# A minibinder against a bacterial ACT domain-containing protein

The target is an ACT domain-containing protein from bacteria.

Target sequence: MPIHKQLSVFLANRPGLLARVCSVLSESNVNVLALSVHDTVDTAVVRLVLDDPMKGLLLLEREDFHVTEQEVVVLGVDNRPGILARIAQHLGRADINIEYAYCTAGKNQTSGCIVLKTGEPERALECLREFEFG

Starting binder sequence: SRYAENARLKKAKELPSDDPNERRWMALYEFYDEEEGRDLYVGVKATLKNGKLSVEDPVFLTPDVPNPERYFTREDLLELAREAIAAQ

This is the structural model for those sequences.
Amino acid sequence: MPIHKQLSVFLANRPGLLARVCSVLSESNVNVLALSVHDTVDTAVVRLVLDDPMKGLLLLEREDFHVTEQEVVVLGVDNRPGILARIAQHLGRADINIEYAYCTAGKNQTSGCIVLKTGEPERALECLREFEFG
Amino acid sequence: SRYAENARLKKAKELPSDDPNERRWMALYEFYDEEEGRDLYVGVKATLKNGKLSVEDPVFLTPDVPNPERYFTREDLLELAREAIAAQ
């Protein structure tokens, strides 16, 4: 299912807290599929797409991290020049706002994964069906 | 089971749902495992839809739990879920 749960973890902007989040997940075999960090003056927002988002949520809540959950669209894409521009143009024509996005790159640089946050994830997914890789 | 009778609710949180007829929760329980001689942590996920409460298989947060199916029946999990929802 390309609509996936993302966790947002709100951390004090202190060294080592991101490493602790990652260690908590890895010690219980939760794999991080995509990660984005948005840094502010006093806090960082770490966005995580996990292979087991419910287990990740439970683990982080047990450790008293502040965690919220959002829906995101996760698309496997053929990572060629212009793919992001075409995706953004399709969403723009449909009047679908992108709040934020981030990417992963495949080892061979020809495939990747795009994570999109929008208020209309089902509409965005329908709008972007032609871009699905595989 | 005696594990369910002695389980302690540590956290409960209502989860977002896209379906207006569906409500979802997660609950974290701690219980003592006699064979391991330690407390274990288990997550219980519950869904209330159209008046029917259901639960998923429990999520053990403690690693290397042998035979995890031995701790709770489906009815045990439903009771834990009802307790967690009522504590909200």

All structures and binding outcomes here are computed predictions, not experimental measurements.

## Design 1

Introducing M26->F into the binder lowers its predicted affinity for the target. In the starting sequence, our first baseline, M26 on strand 2 lies against the target's helical residues L57, L58 and E61. With phenylalanine the binder has no reliable placement, perhaps because a rigid ring cannot follow that surface as flexible methionine does.

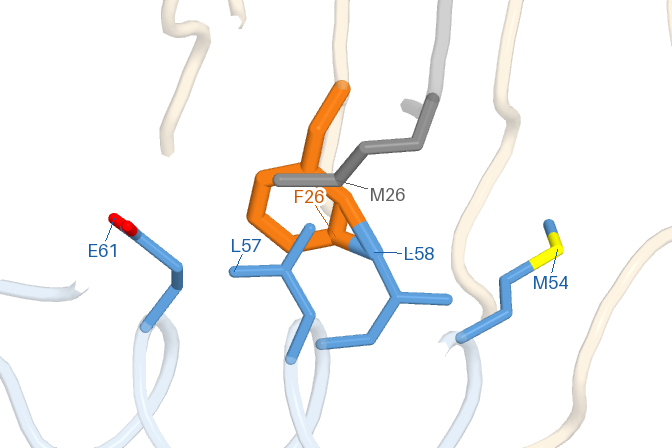
M26->F near target M54, L57, L58 and E61, with the old side chain gray, the new one orange and target residues blue. Throughout, dashed lines are the polar contacts of just the one model drawn; only those that persist from model to model count as bonds in the text.

## Design 2

The G43->M form of the binder is predicted to grip the target less tightly. G43, on strand 3, just grazes target L58, and adding methionine leaves the complex uncertain. There is probably little room here for a long side chain.

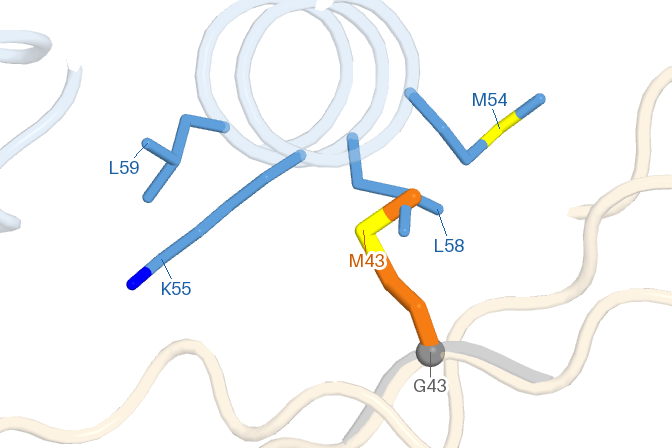
G43->M laid onto the baseline's pose, with target M54, K55, L58 and L59.

## Design 3

Introducing K13->R is expected to lower binding. K13, on strand 1, rests against target E61, forms a salt bridge with it and hydrogen-bonds to the backbone of target V67. Arginine keeps the charge but gives no convincing complex, which suggests that side-chain shape matters too.

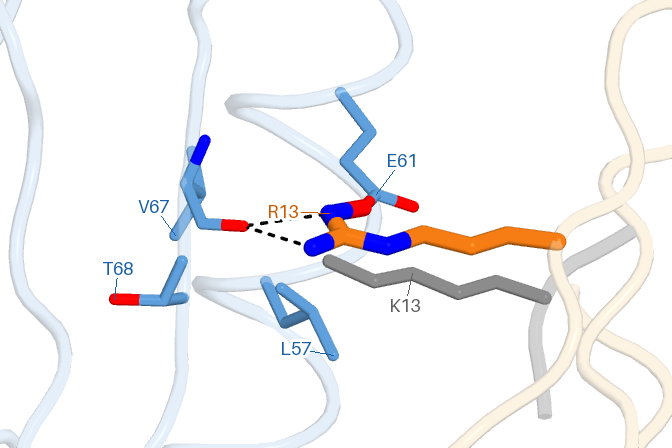
K13->R with target L57, E61, V67 and T68.

## Design 4

Introducing P63->A keeps predicted affinity about the same. This loop proline only brushes target E27, and alanine makes no lasting contact, so little seems to be at stake. The starting sequence remains the baseline.

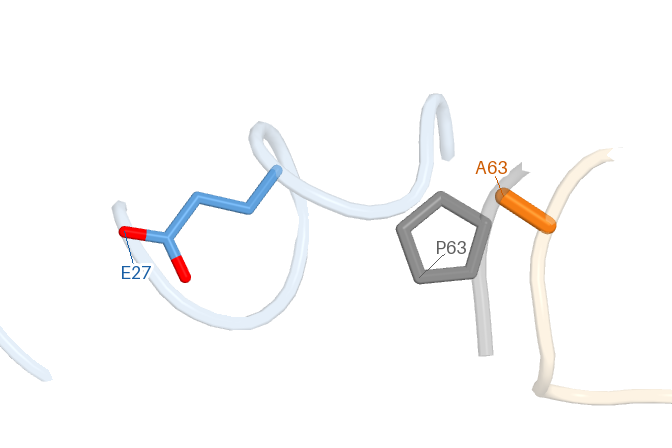
P63->A with target E27.

## Design 5

The Y41->W form is predicted to grip the target far more tightly. Both rings reach from strand 3 to lie against target R62, but with tryptophan present, binder L28 also meets target L58. The larger indole may cover the arginine better and help seat the neighbouring strand. This design becomes the baseline.

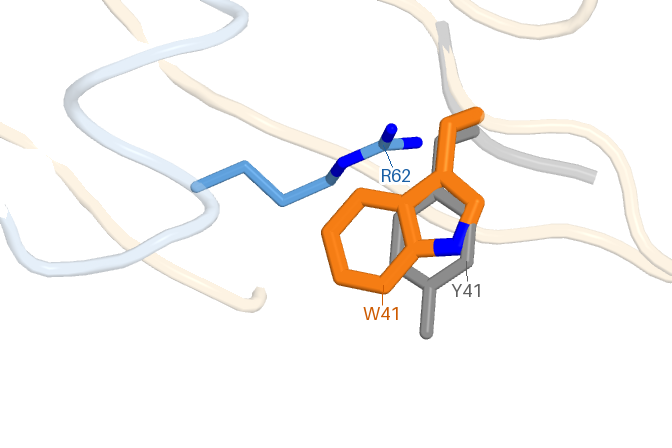
Y41->W with target R62.

## Design 6

Introducing L28->I and W41->E together is expected to leave binding roughly intact. On strand 2, I28 keeps the leucine's contact with target R62 but loses target L58, while E41 replaces ring packing with a salt bridge to R62.

Elsewhere, binder V59 gains target M54, binder L61 loses R62, and binder D18 no longer sits near the like-charged target E71. These changes may offset one another, with charge pairing offering another way to hold the arginine. Neither edit is kept.

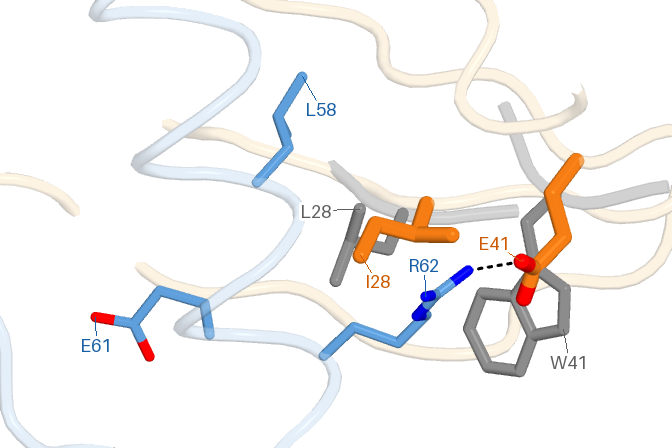
L28->I and W41->E with target L58, E61 and R62.

## Design 7

Introducing V59->Y sharply lowers predicted affinity. The loop valine nestles against K55 and L58 on the target helix, and with tyrosine the binder finds no dependable position. A site that suits a compact, branched side chain is probably too tight for this ring.

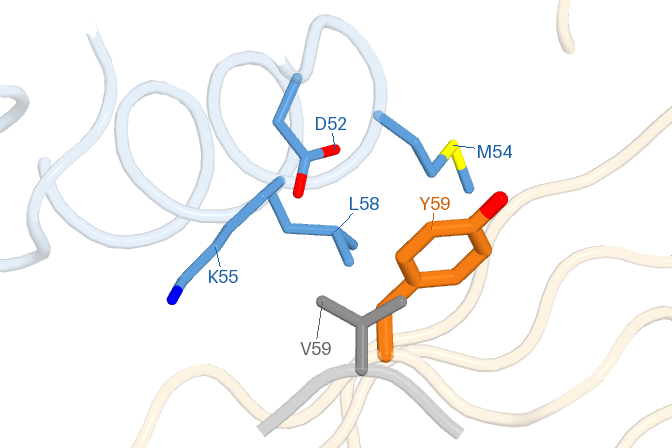
V59->Y with target D52, M54, K55 and L58.

## Design 8

The L28->I form, this time retaining W41, is predicted to grip about as tightly as the baseline. Isoleucine touches target L58 and R62 just as leucine does, so either aliphatic shape appears to serve. The baseline keeps L28.

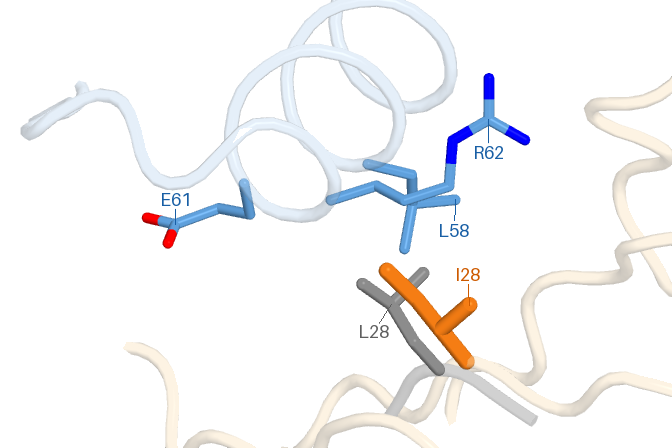
L28->I with target L58, E61 and R62.

## Design 9

Introducing V59->T and L61->W is expected to lower binding greatly. In this binder loop, V59 meets target K55 and L58, while L61 sits against target L58, L59 and R62 and makes a backbone hydrogen bond to target S28. The variant has no well-defined binding mode. Added polarity at 59 or added bulk at 61 could be responsible, and this pair cannot separate them.

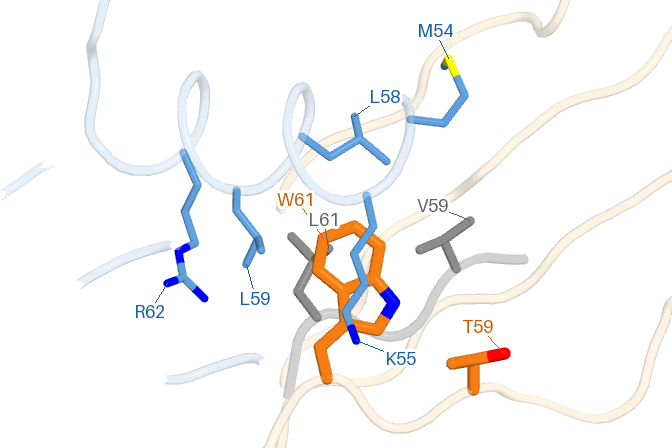
V59->T and L61->W with target M54, K55, L58, L59 and R62.

## Design 10

Introducing K11->E lowers predicted affinity by a wide margin. K11, on strand 1, lies along target E61, hydrogen-bonds to its backbone and forms salt bridges with both E61 and target D64. Glutamate would bring a negative charge to this acidic patch, a likely reason that no credible complex emerges.

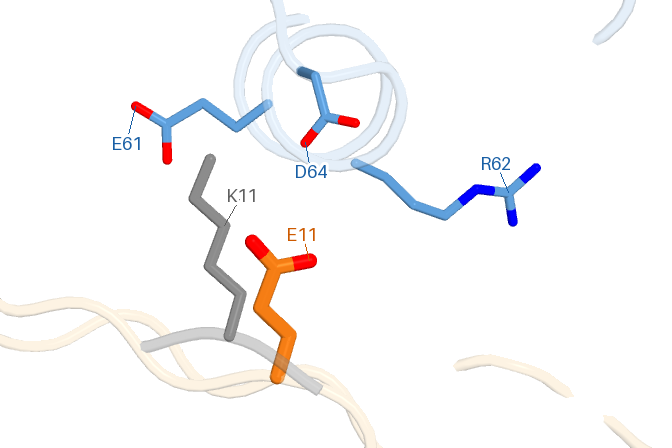
K11->E with target E61, R62 and D64.

## Design 11

The L61->N form is predicted to grip far less tightly, and its position on the target becomes uncertain. Asparagine branches much like leucine but is polar, so it is presumably a poor partner for the target's hydrophobic L58 and L59, which the leucine covers.

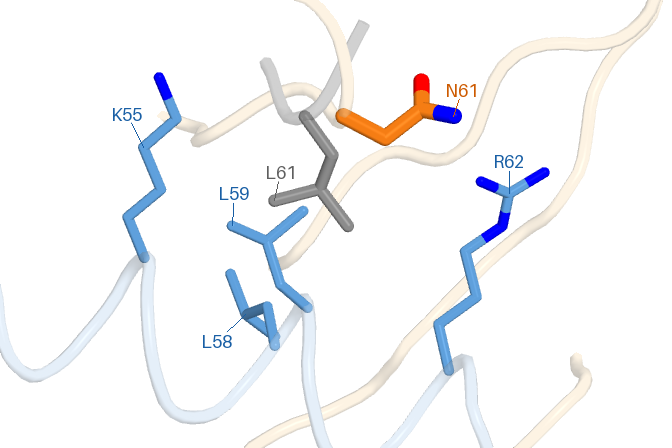
L61->N with target K55, L58, L59 and R62.

## Design 12

Introducing A4->D is expected to leave binding essentially unchanged. Neither residue at this site in helix 1 makes a persistent contact with the target, so the new charge probably has little to act on. The edit is not carried forward.

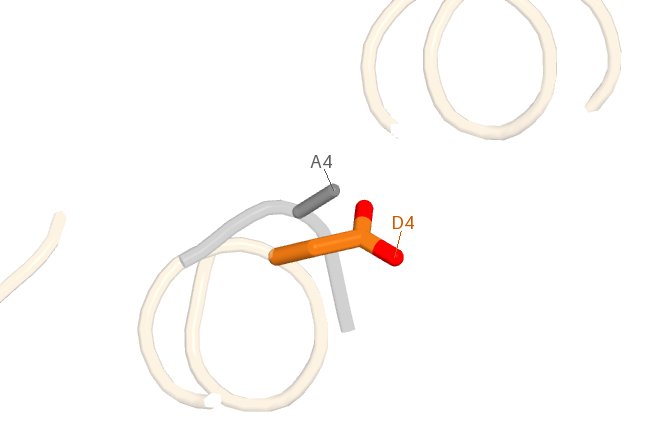
A4->D, with no target residue close enough to draw.

## Design 13

Introducing K11->R greatly lowers predicted affinity. Arginine could in principle pair with target E61 and D64, yet the binder cannot be placed reliably. Since keeping and reversing the charge both fare badly, I infer that lysine's compact amino group is particularly suited to reaching these acids and the E61 backbone together.

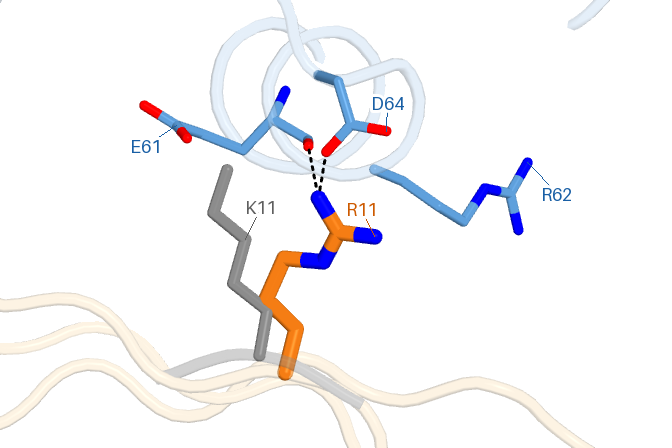
K11->R with target E61, R62 and D64.

## Design 14

The L61->F form is predicted to hold the target far more weakly. Leucine's fit against target L58, L59 and R62 gives way to an ill-defined complex, even though phenylalanine is also hydrophobic. Taken with the asparagine variant and the pair containing tryptophan, this suggests a need for both nonpolar character and modest size.

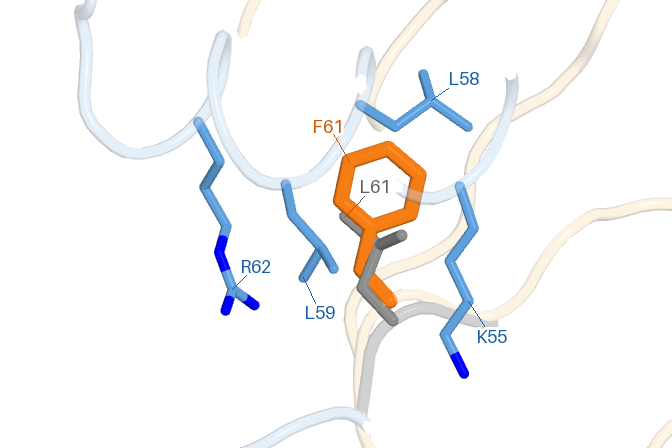
L61->F laid onto the baseline's pose, with target K55, L58, L59 and R62.

## Design 15

Introducing F60->M is expected to leave binding about where it is. Either side chain only skims target K55, so this loop position seems less involved than its neighbours. Binder V59 picks up target M54 without a clear benefit, and the baseline keeps F60.

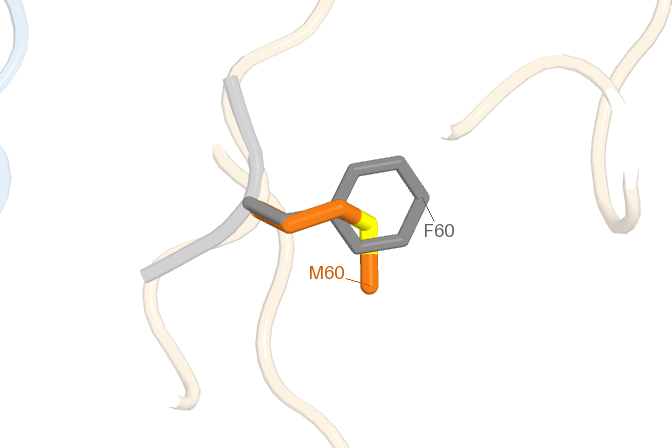
F60->M, with no target residue near enough to be shown.

## Design 16

Introducing E56->S raises predicted affinity. The loop glutamate has no stable target contact, whereas serine settles against target M54. Binder V59 also reaches M54, binder K45 forms a salt bridge with target E69, and binder D18 is no longer close to the like charge of target E71. A small, neutral side chain may let the loop approach the methionine more closely. S56 joins W41 in the baseline.

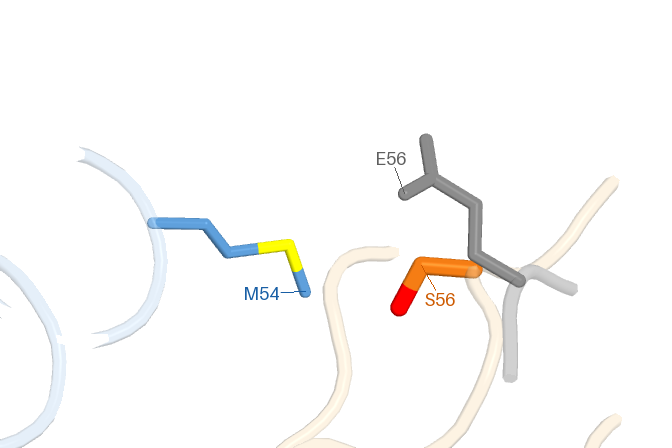
E56->S with target M54.

## Design 17

The form carrying V44->I and K45->V is predicted to grip the target more tightly. On strand 3, V44 makes glancing contact with target M54 and L58, and I44 with L58 alone. V45 stays against M54 but gives up the lysine's salt bridge to target E69, while binder L15, in a loop, gains target L57.

A more hydrophobic fit may outweigh the lost charge pair, though neither edit can be credited alone. Both are kept.

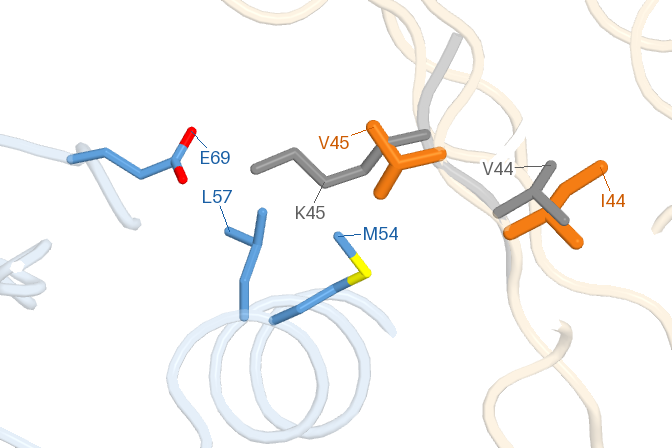
V44->I and K45->V with target M54, L57 and E69.

## What this target wants from a binder

Design 17 is the best overall. It carries Y41->W, V44->I, K45->V and E56->S, and its predicted binding is far better than that of the starting sequence.

Final binder sequence: SRYAENARLKKAKELPSDDPNERRWMALYEFYDEEEGRDLWVGIVATLKNGKLSVSDPVFLTPDVPNPERYFTREDLLELAREAIAAQ

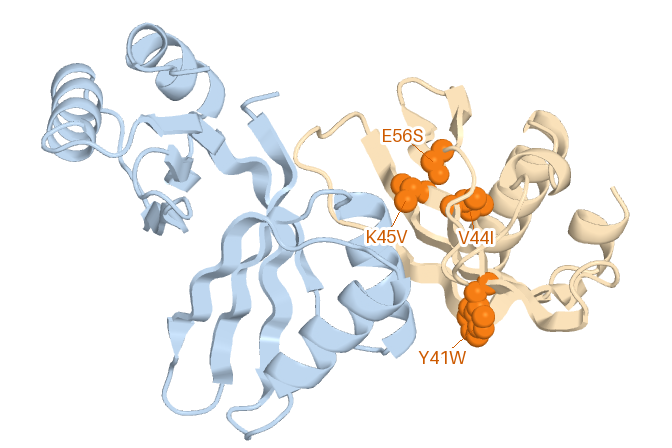
The final complex, with the target pale blue, the binder pale orange and side chains that differ from the start as orange spheres.

The predictions favor a closely fitted nonpolar surface over target M54, L57, L58 and L59, supplied by binder L15, M26, L28, V45, V59 and L61. Isoleucine also serves at 28. Near target M54 they favor a small, neutral serine at binder position 56, along with I44 and V45 as a pair.

For the target's charged residues, they favor binder K11 facing E61 and D64, binder K13 facing E61, and tryptophan over tyrosine at binder position 41 against R62. Glutamate at 41 is comparable to tryptophan, though it is tested only alongside I28. Binder positions 4, 60 and 63 tolerate the edits tried.

On the binder, the predictions argue against aromatic rings at 26, 59 or 61, a long side chain in place of G43, a polar residue at 61, an acid at 11, and arginine in place of K11 or K13.